User: The target is a Rap1a immunity protein domain-containing protein from Rhizobium.

Target sequence: MFSKFIGNLIAVTLCAAPMMAQDLKSRSTYDDTPIVCAAYFRMLVRAYEDDGDQLGAKQYMERFNRSYTQGQANITSVGGTEEEAHKVTQRFIDIISEMAEKRQEPALKSLVAMCNRQFP

Starting nanobody, numbered sequentially along the chain: QVQLQESGGGLVQAGGSLRLSCAASGRTDDIIAIGWFRKAPGKEREFVAAIRWKGTSTYYADSVKGRFAFSRDNAKNTVYLQMNSLKPEDTAVYYCVANDGLRGRLTSESNVDYWGQGTQVTVSS

Modelled complex:
């Protein structure tokens, strides 16, 4: 009876290895500067939208689109997904919000200067 | 950094008008909002008016709404505060103010990053 042997072999090894190797590689080698700046610009878009200022929101939306496109490409080039790009962007939004609440002014000013220089 | 230079203060009779100017220089693309605070003798500094640097949203203190108006010349990186129907209570040193980064609105002094030197406005009765 060879069917019992086949069932045991399938259960043991097939579910984990390729996925873990890709996840480790995808997280170790990409430049996150564009996705950090996308997070910053997205926060400014929201601030201008909350004020009803569509002219200001549009100007920062253009910077967001350029930075997010590059950030997403960097993530996908190392095996990440578009969904991971969204989640990483939200994580940086949360980090930047905390920096602002804690008034970490030198770090915030460095981030603002970097992003405006990279994505004029 | 950002430098702010005010002009346009002076002496005026009640009911009169003045126009304040503030020229921004340096890293002006980093500015998020620009505006005015004032300090009257014996009082705390108070918010007067502000505008988003890259937009059209304006904010006024209740005491100046309808009398003061913001305008901007983007080519000169300059904002103006037209002050009409001036009252003796408007007598103060007026400071141009700005912020950069993800600070809140300039309605709070704690959100100010840059201060001008101030210009005196005196309204006589």

All structures and binding effects here are model predictions, so experiments might show something different.

The first trial is K54A in the binder's CDR2. What happens?

Reply: K54 rests against target Y60 and makes backbone hydrogen bonds to target Y48 and Q59, with its positive charge close to target R63. With alanine, predicted affinity is lower, so the starting design remains the parent. The variant cannot be placed reliably on the target. The long side chain's contact with Y60 probably outweighs any repulsion from R63.

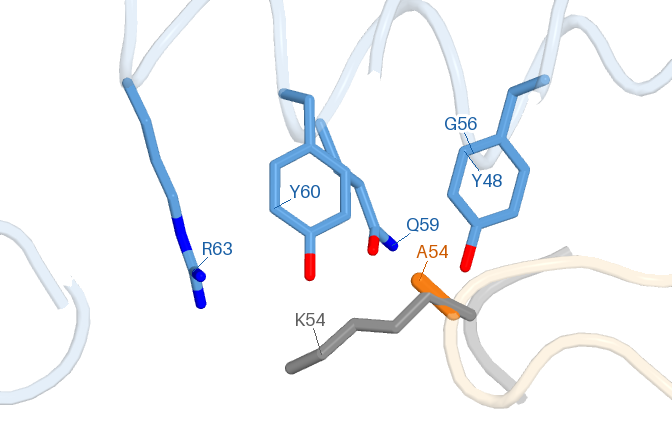
K54A is shown with the old side chain in gray, the new one in orange, and target Y48, G56, Q59, Y60 and R63 in blue. In every panel, a dashed line is a polar contact in that particular model; the description keeps to bonds found in a majority of the models.

User: What about S110T, in CDR3?

Reply: S110 makes a backbone hydrogen bond to target R103. The variant ranks about level with the parent, which stays. Threonine keeps the same bond, and its extra methyl group seems neither to help nor to interfere.

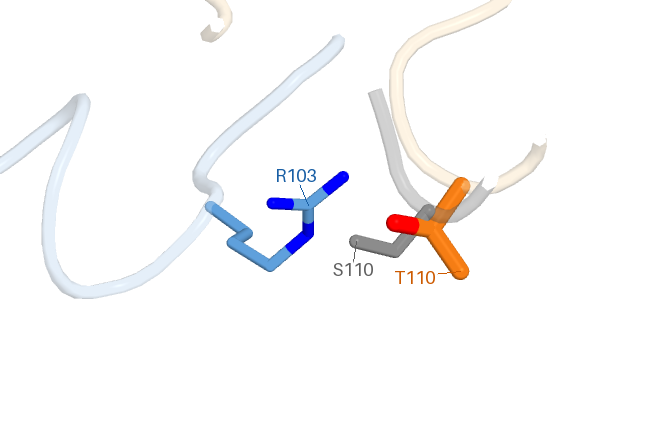
S110T is shown beside target R103.

User: And N111R, one position along?

Reply: N111 only grazes target R103. Predicted affinity is essentially unchanged, and the change is not kept. The arginine finds no lasting partner on the target, which suggests that this side chain contributes little directly.

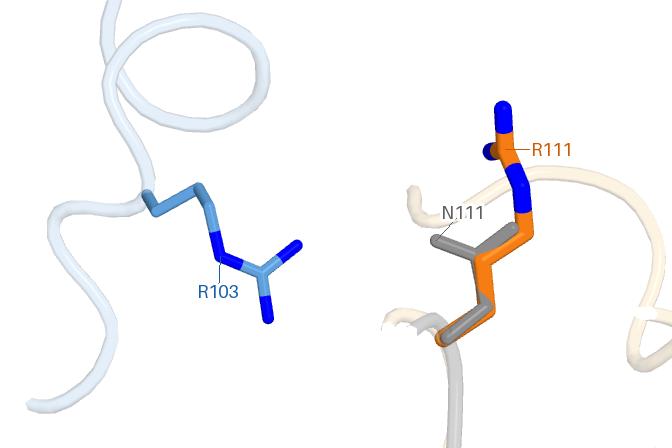
N111R appears with target R103.

User: How does K54T fare?

Reply: It replaces the lysine that lies against target Y60 and has backbone bonds to Y48 and Q59. The design ranks worse than the parent and has no dependable pose. Threonine is larger and more polar than alanine, but it is probably also too short to reproduce lysine's contact with the aromatic ring.

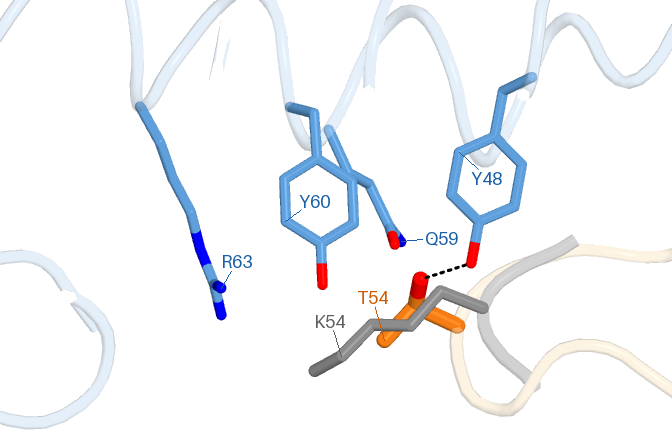
K54T is shown among target Y48, Q59, Y60 and R63.

User: What does N111G do?

Reply: The asparagine it removes makes just that glancing contact with target R103. Predicted affinity is lower, and the binder's placement becomes uncertain. Since arginine is tolerated here without a steady contact, lost contact is an unlikely cause. Glycine may instead make CDR3 too flexible.

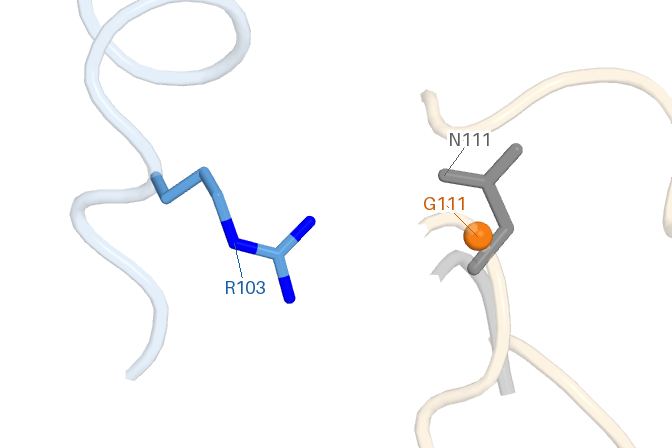
N111G is drawn next to target R103.

User: What happens with G55H, in CDR2?

Reply: G55 sits lightly against target Y48, D53 and G56. Histidine ranks far worse than the parent. No trustworthy pose emerges, but a plausible reading is that the loop passes too close to the target to fit a ring. The turn may also need backbone angles that glycine adopts most easily.

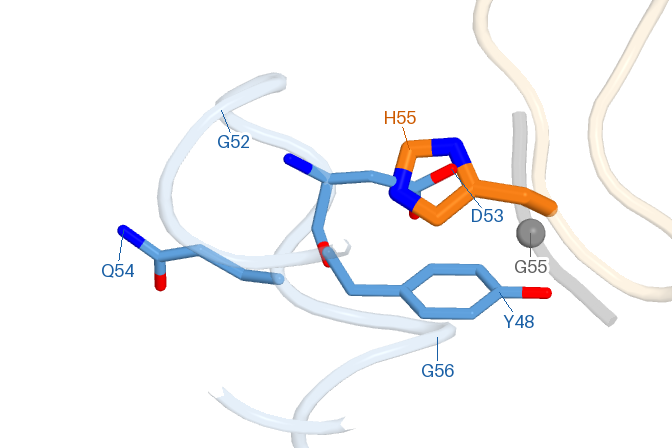
G55H is laid onto the parent's pose, with target Y48, G52, D53, Q54 and G56.

User: Moving to CDR1, what about D29S?

Reply: D29 has only a marginal contact with target N116. Serine gives lower predicted affinity and leaves the binding geometry unresolved. So faint a contact does not explain the result. The aspartate may help shape the loop, or offer a longer-range attraction to positive target residues.

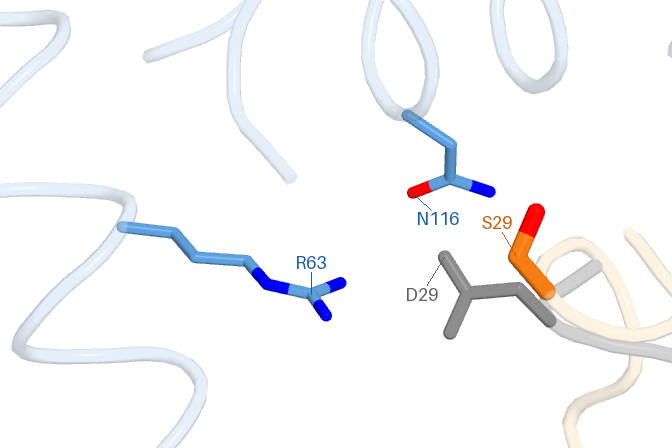
D29S is shown with target R63 and N116.

User: And D30N, its neighbor?

Reply: D30 leans on target V112 and hydrogen-bonds to target N116. The variant ranks worse, with no pose firm enough to read contacts from. Asparagine is nearly the same size, so the likely loss is the negative charge or the carboxylate's ability to accept hydrogen bonds.

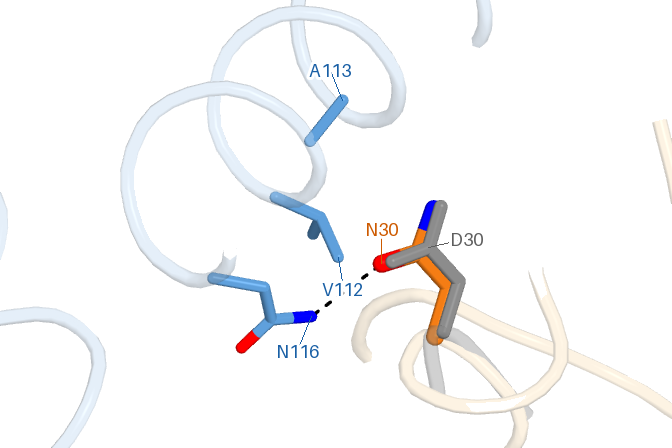
D30N appears against target V112, A113 and N116.

User: How does D29G compare with the parent?

Reply: Again the change removes an aspartate that merely brushes target N116. Predicted affinity is lower, and the complex is poorly defined. Glycine and serine both lack the carboxylate, which supports an indirect role for that group without showing what it is.

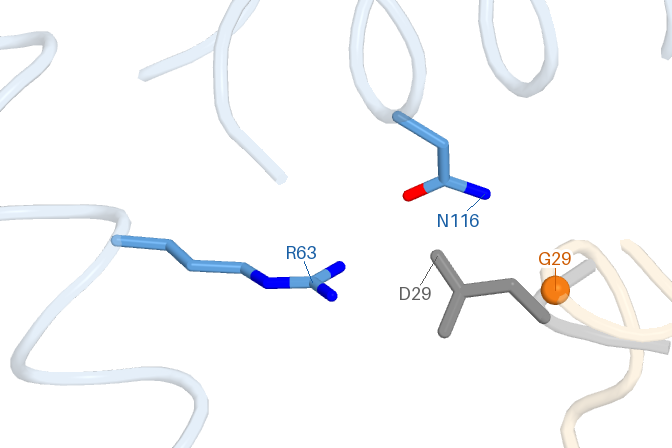
D29G is drawn with target R63 and N116.

User: What comes of G55D?

Reply: The glycine is the one skimming target Y48, D53 and G56. Predicted affinity is far lower with aspartate, and the binder has no reliable placement. Repulsion from target D53 could contribute, but histidine also does badly here, so crowding or a strained backbone better accounts for both.

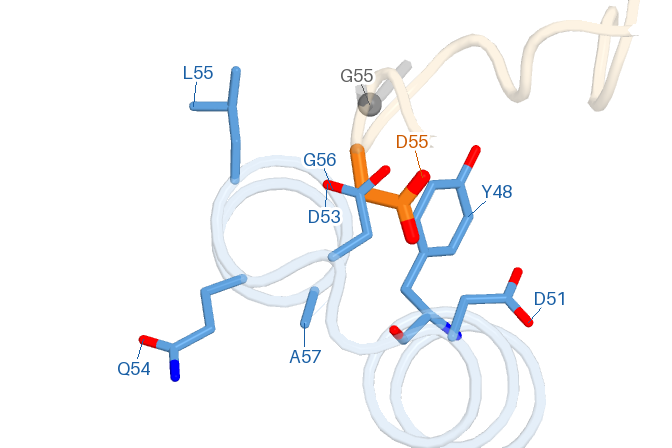
G55D is laid onto the parent's pose, with target Y48, D51, D53, Q54, L55, G56 and A57.

User: What about G104F, in CDR3?

Reply: G104 has no consistent contact with the target. This variant ranks better and becomes the parent. F104 settles against target L44 and A47, and binder L102 gains a contact with target A100. The ring probably helps by covering a nonpolar stretch of helix that glycine cannot reach, extending the hydrophobic contact already made by L102.

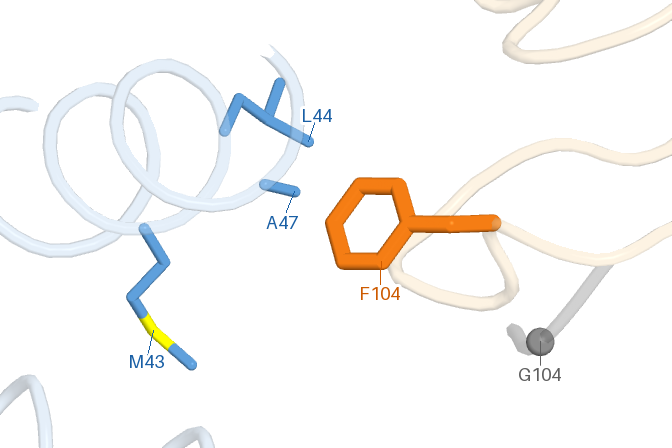
G104F is shown with target M43, L44 and A47, with the old binder laid onto the new pose.

User: With F104 in place, what does K54G do?

Reply: In this parent, K54 still lies against target Y60, near R63, and has a backbone hydrogen bond to Q59. Glycine ranks far worse and yields no credible pose. Like alanine and threonine, it lacks the long side chain that seems to matter here. It also creates two consecutive glycines, which may loosen CDR2.

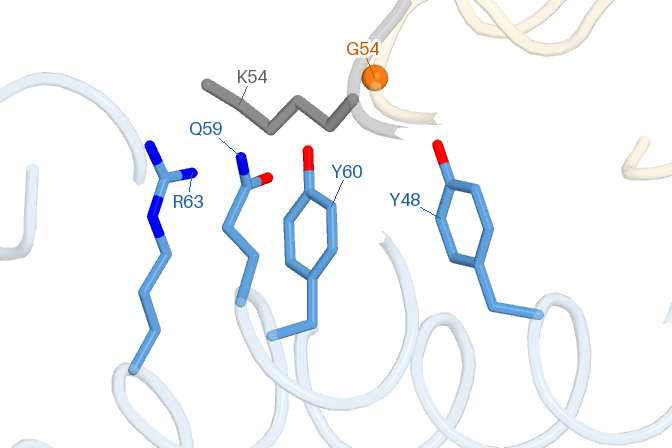
K54G appears among target Y48, Q59, Y60 and R63.

User: And R52Q, in the same loop?

Reply: R52 presses against target Y48 and forms a salt bridge with target D51. Predicted affinity is far higher with glutamine, so the parent now carries both G104F and R52Q. Q52 keeps the Y48 contact and gives up the salt bridge. Meanwhile binder F104 trades target L44 for Y48, and binder L102 loses target A100.

These contacts do not fully explain so large a gain. Binder R105 also pairs with D51, so a second arginine may be redundant and costly to bury. A smaller, neutral side chain may also make room for F104 beside Y48.

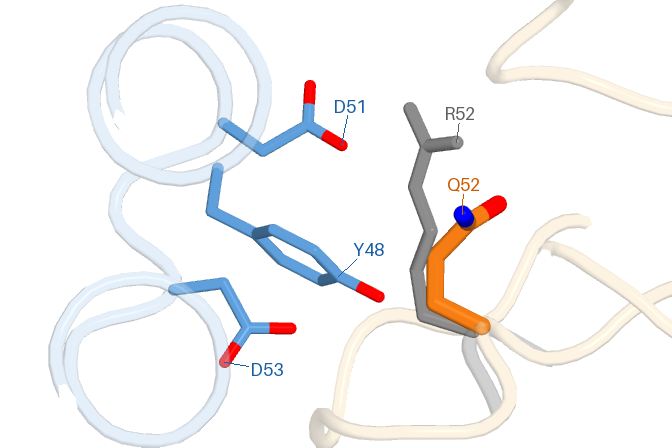
R52Q is shown with target Y48, D51 and D53.

User: How does L102M fare in CDR3?

Reply: L102 nestles against target Y40 and M43. The ranking hardly moves, so leucine stays. Methionine holds both contacts and reaches target L108, while binder D113 is no longer close to the like-charged target E105. This patch appears to accept either hydrophobic side chain, with methionine's reach perhaps offset by its flexibility.

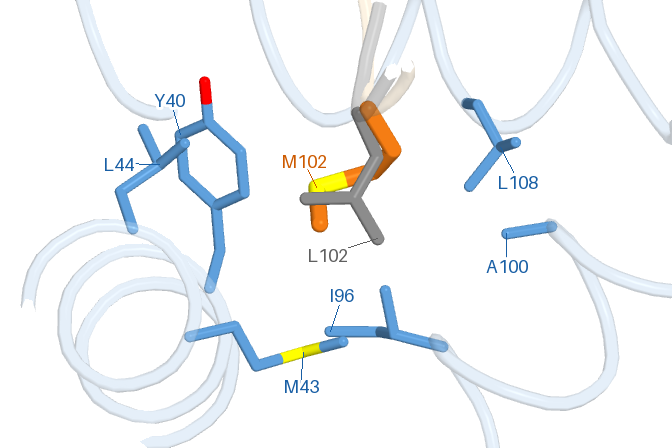
L102M is drawn among target Y40, M43, L44, I96, A100 and L108.

User: What happens with D30W, in CDR1?

Reply: D30 still touches target V112 and hydrogen-bonds to N116. Tryptophan lowers predicted affinity. Its ring lies across target A113, N116 and R117, but the V112 contact and the hydrogen bond are gone. Elsewhere, binder K54 gains packing with target Q59, and binder L102 with target I96 and A100. Taken with D30N, this suggests that aspartate's particular polar interaction is worth more than broader coverage.

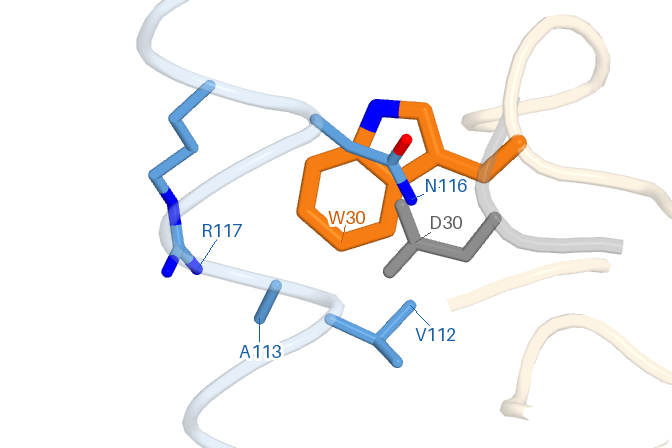
D30W appears with target V112, A113, N116 and R117.

User: What about I32V, also in CDR1?

Reply: I32 makes a hydrophobic contact with target L44. Valine ranks worse than the parent. It loses L44 and only skims target Y40 and Y48, although binder L102 picks up target I96. Being one carbon smaller, valine probably leaves a gap where isoleucine fits closely.

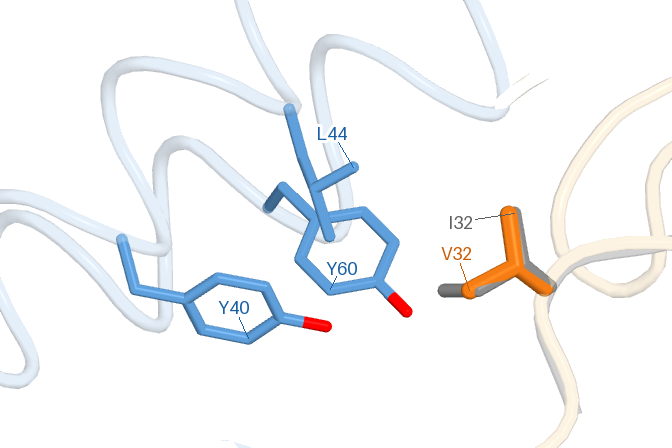
I32V is shown with target Y40, L44 and Y60.

User: What does R103Q do in the binder's CDR3?

Reply: Binder R103 forms a salt bridge with target E105, but also lies against the target's own R103, a like charge. Predicted affinity stays about the same, and the parent is retained. Q103 instead hydrogen-bonds to the backbone of target A100. Binder N111 gains a hydrogen bond to target R103, and binder L102 gains contacts with target I96 and A100. The lost attraction may be balanced by reduced repulsion and these new contacts.

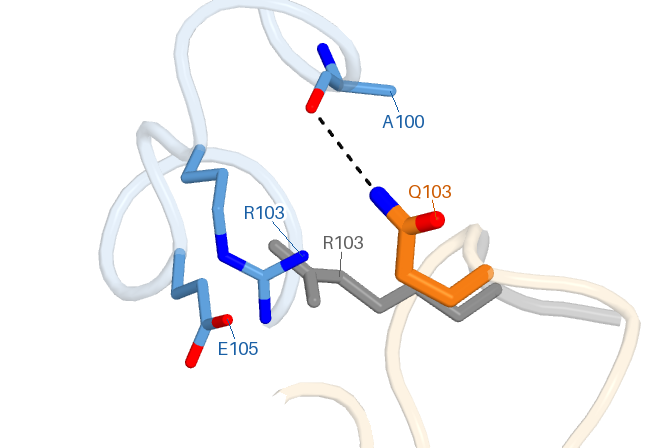
Binder R103Q is drawn with target A100, R103 and E105.

User: And D100L, in the same loop?

Reply: Binder D100 sits against target K109. With leucine the design ranks worse. L100 makes no persistent target contact, though binder L102 gains target I96. Even without a salt bridge in this parent, an acidic side chain probably suits the neighboring lysine better than a nonpolar one does.

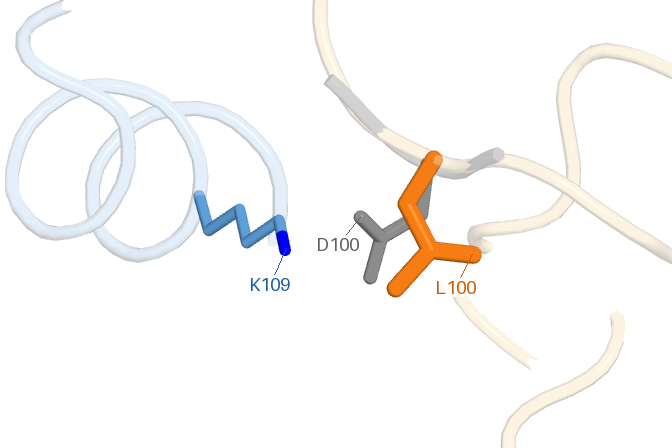
D100L is shown beside target K109.

User: Which design is best overall?

Reply: It is the starting nanobody with G104F and R52Q. It ranks far better than the start, and its predicted interface is moderately confident.

Final sequence: QVQLQESGGGLVQAGGSLRLSCAASGRTDDIIAIGWFRKAPGKEREFVAAIQWKGTSTYYADSVKGRFAFSRDNAKNTVYLQMNSLKPEDTAVYYCVANDGLRFRLTSESNVDYWGQGTQVTVSS

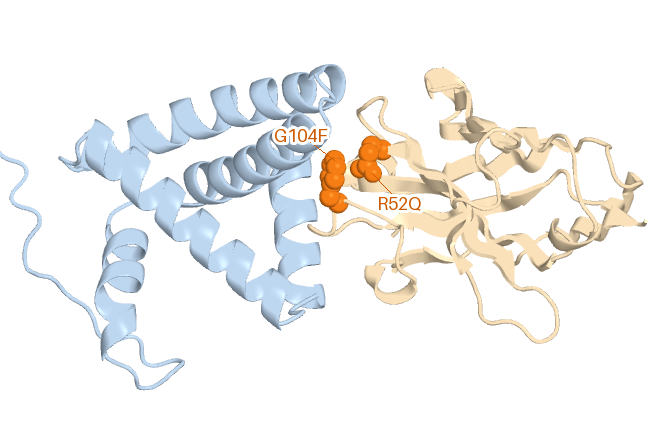
The whole final complex is shown with the target in pale blue, the binder in pale orange, and the side chains changed by R52Q and G104F as orange spheres.

User: What does this target want from a binder?

Reply: The predictions favor hydrophobic cover for the target helix running from Y40 to Y48. On the binder, that means isoleucine at 32 against target L44, leucine or methionine at 102 against Y40 and M43, and phenylalanine at 104 against A47 and Y48.

In CDR2 they favor neutral glutamine over arginine at 52, beside target Y48, along with lysine's long chain at 54 against target Y60 and glycine at 55. Binder T56 and S57 hydrogen-bond to target D53, while binder Y59 and CDR3's R105 engage target D51, though no trial tests those four positions.

Around target K109, V112 and N116, the predictions favor aspartate at binder positions 30 and 100. Binder D113, also untested, adds a salt bridge to K109. Binder D29 is preferred too, despite having little direct contact. There is some latitude at binder positions 103, 110 and 111, which accept glutamine, threonine and arginine respectively.

The predictions argue against shortening binder residues 32 or 54, adding a side chain at 55, putting glycine at 111, or removing the carboxylates at 29, 30 and 100. They also caution against judging a change by its contacts alone: tryptophan at 30 touches more of the target and ranks worse, while glutamine at 52 gives up a salt bridge and ranks far better.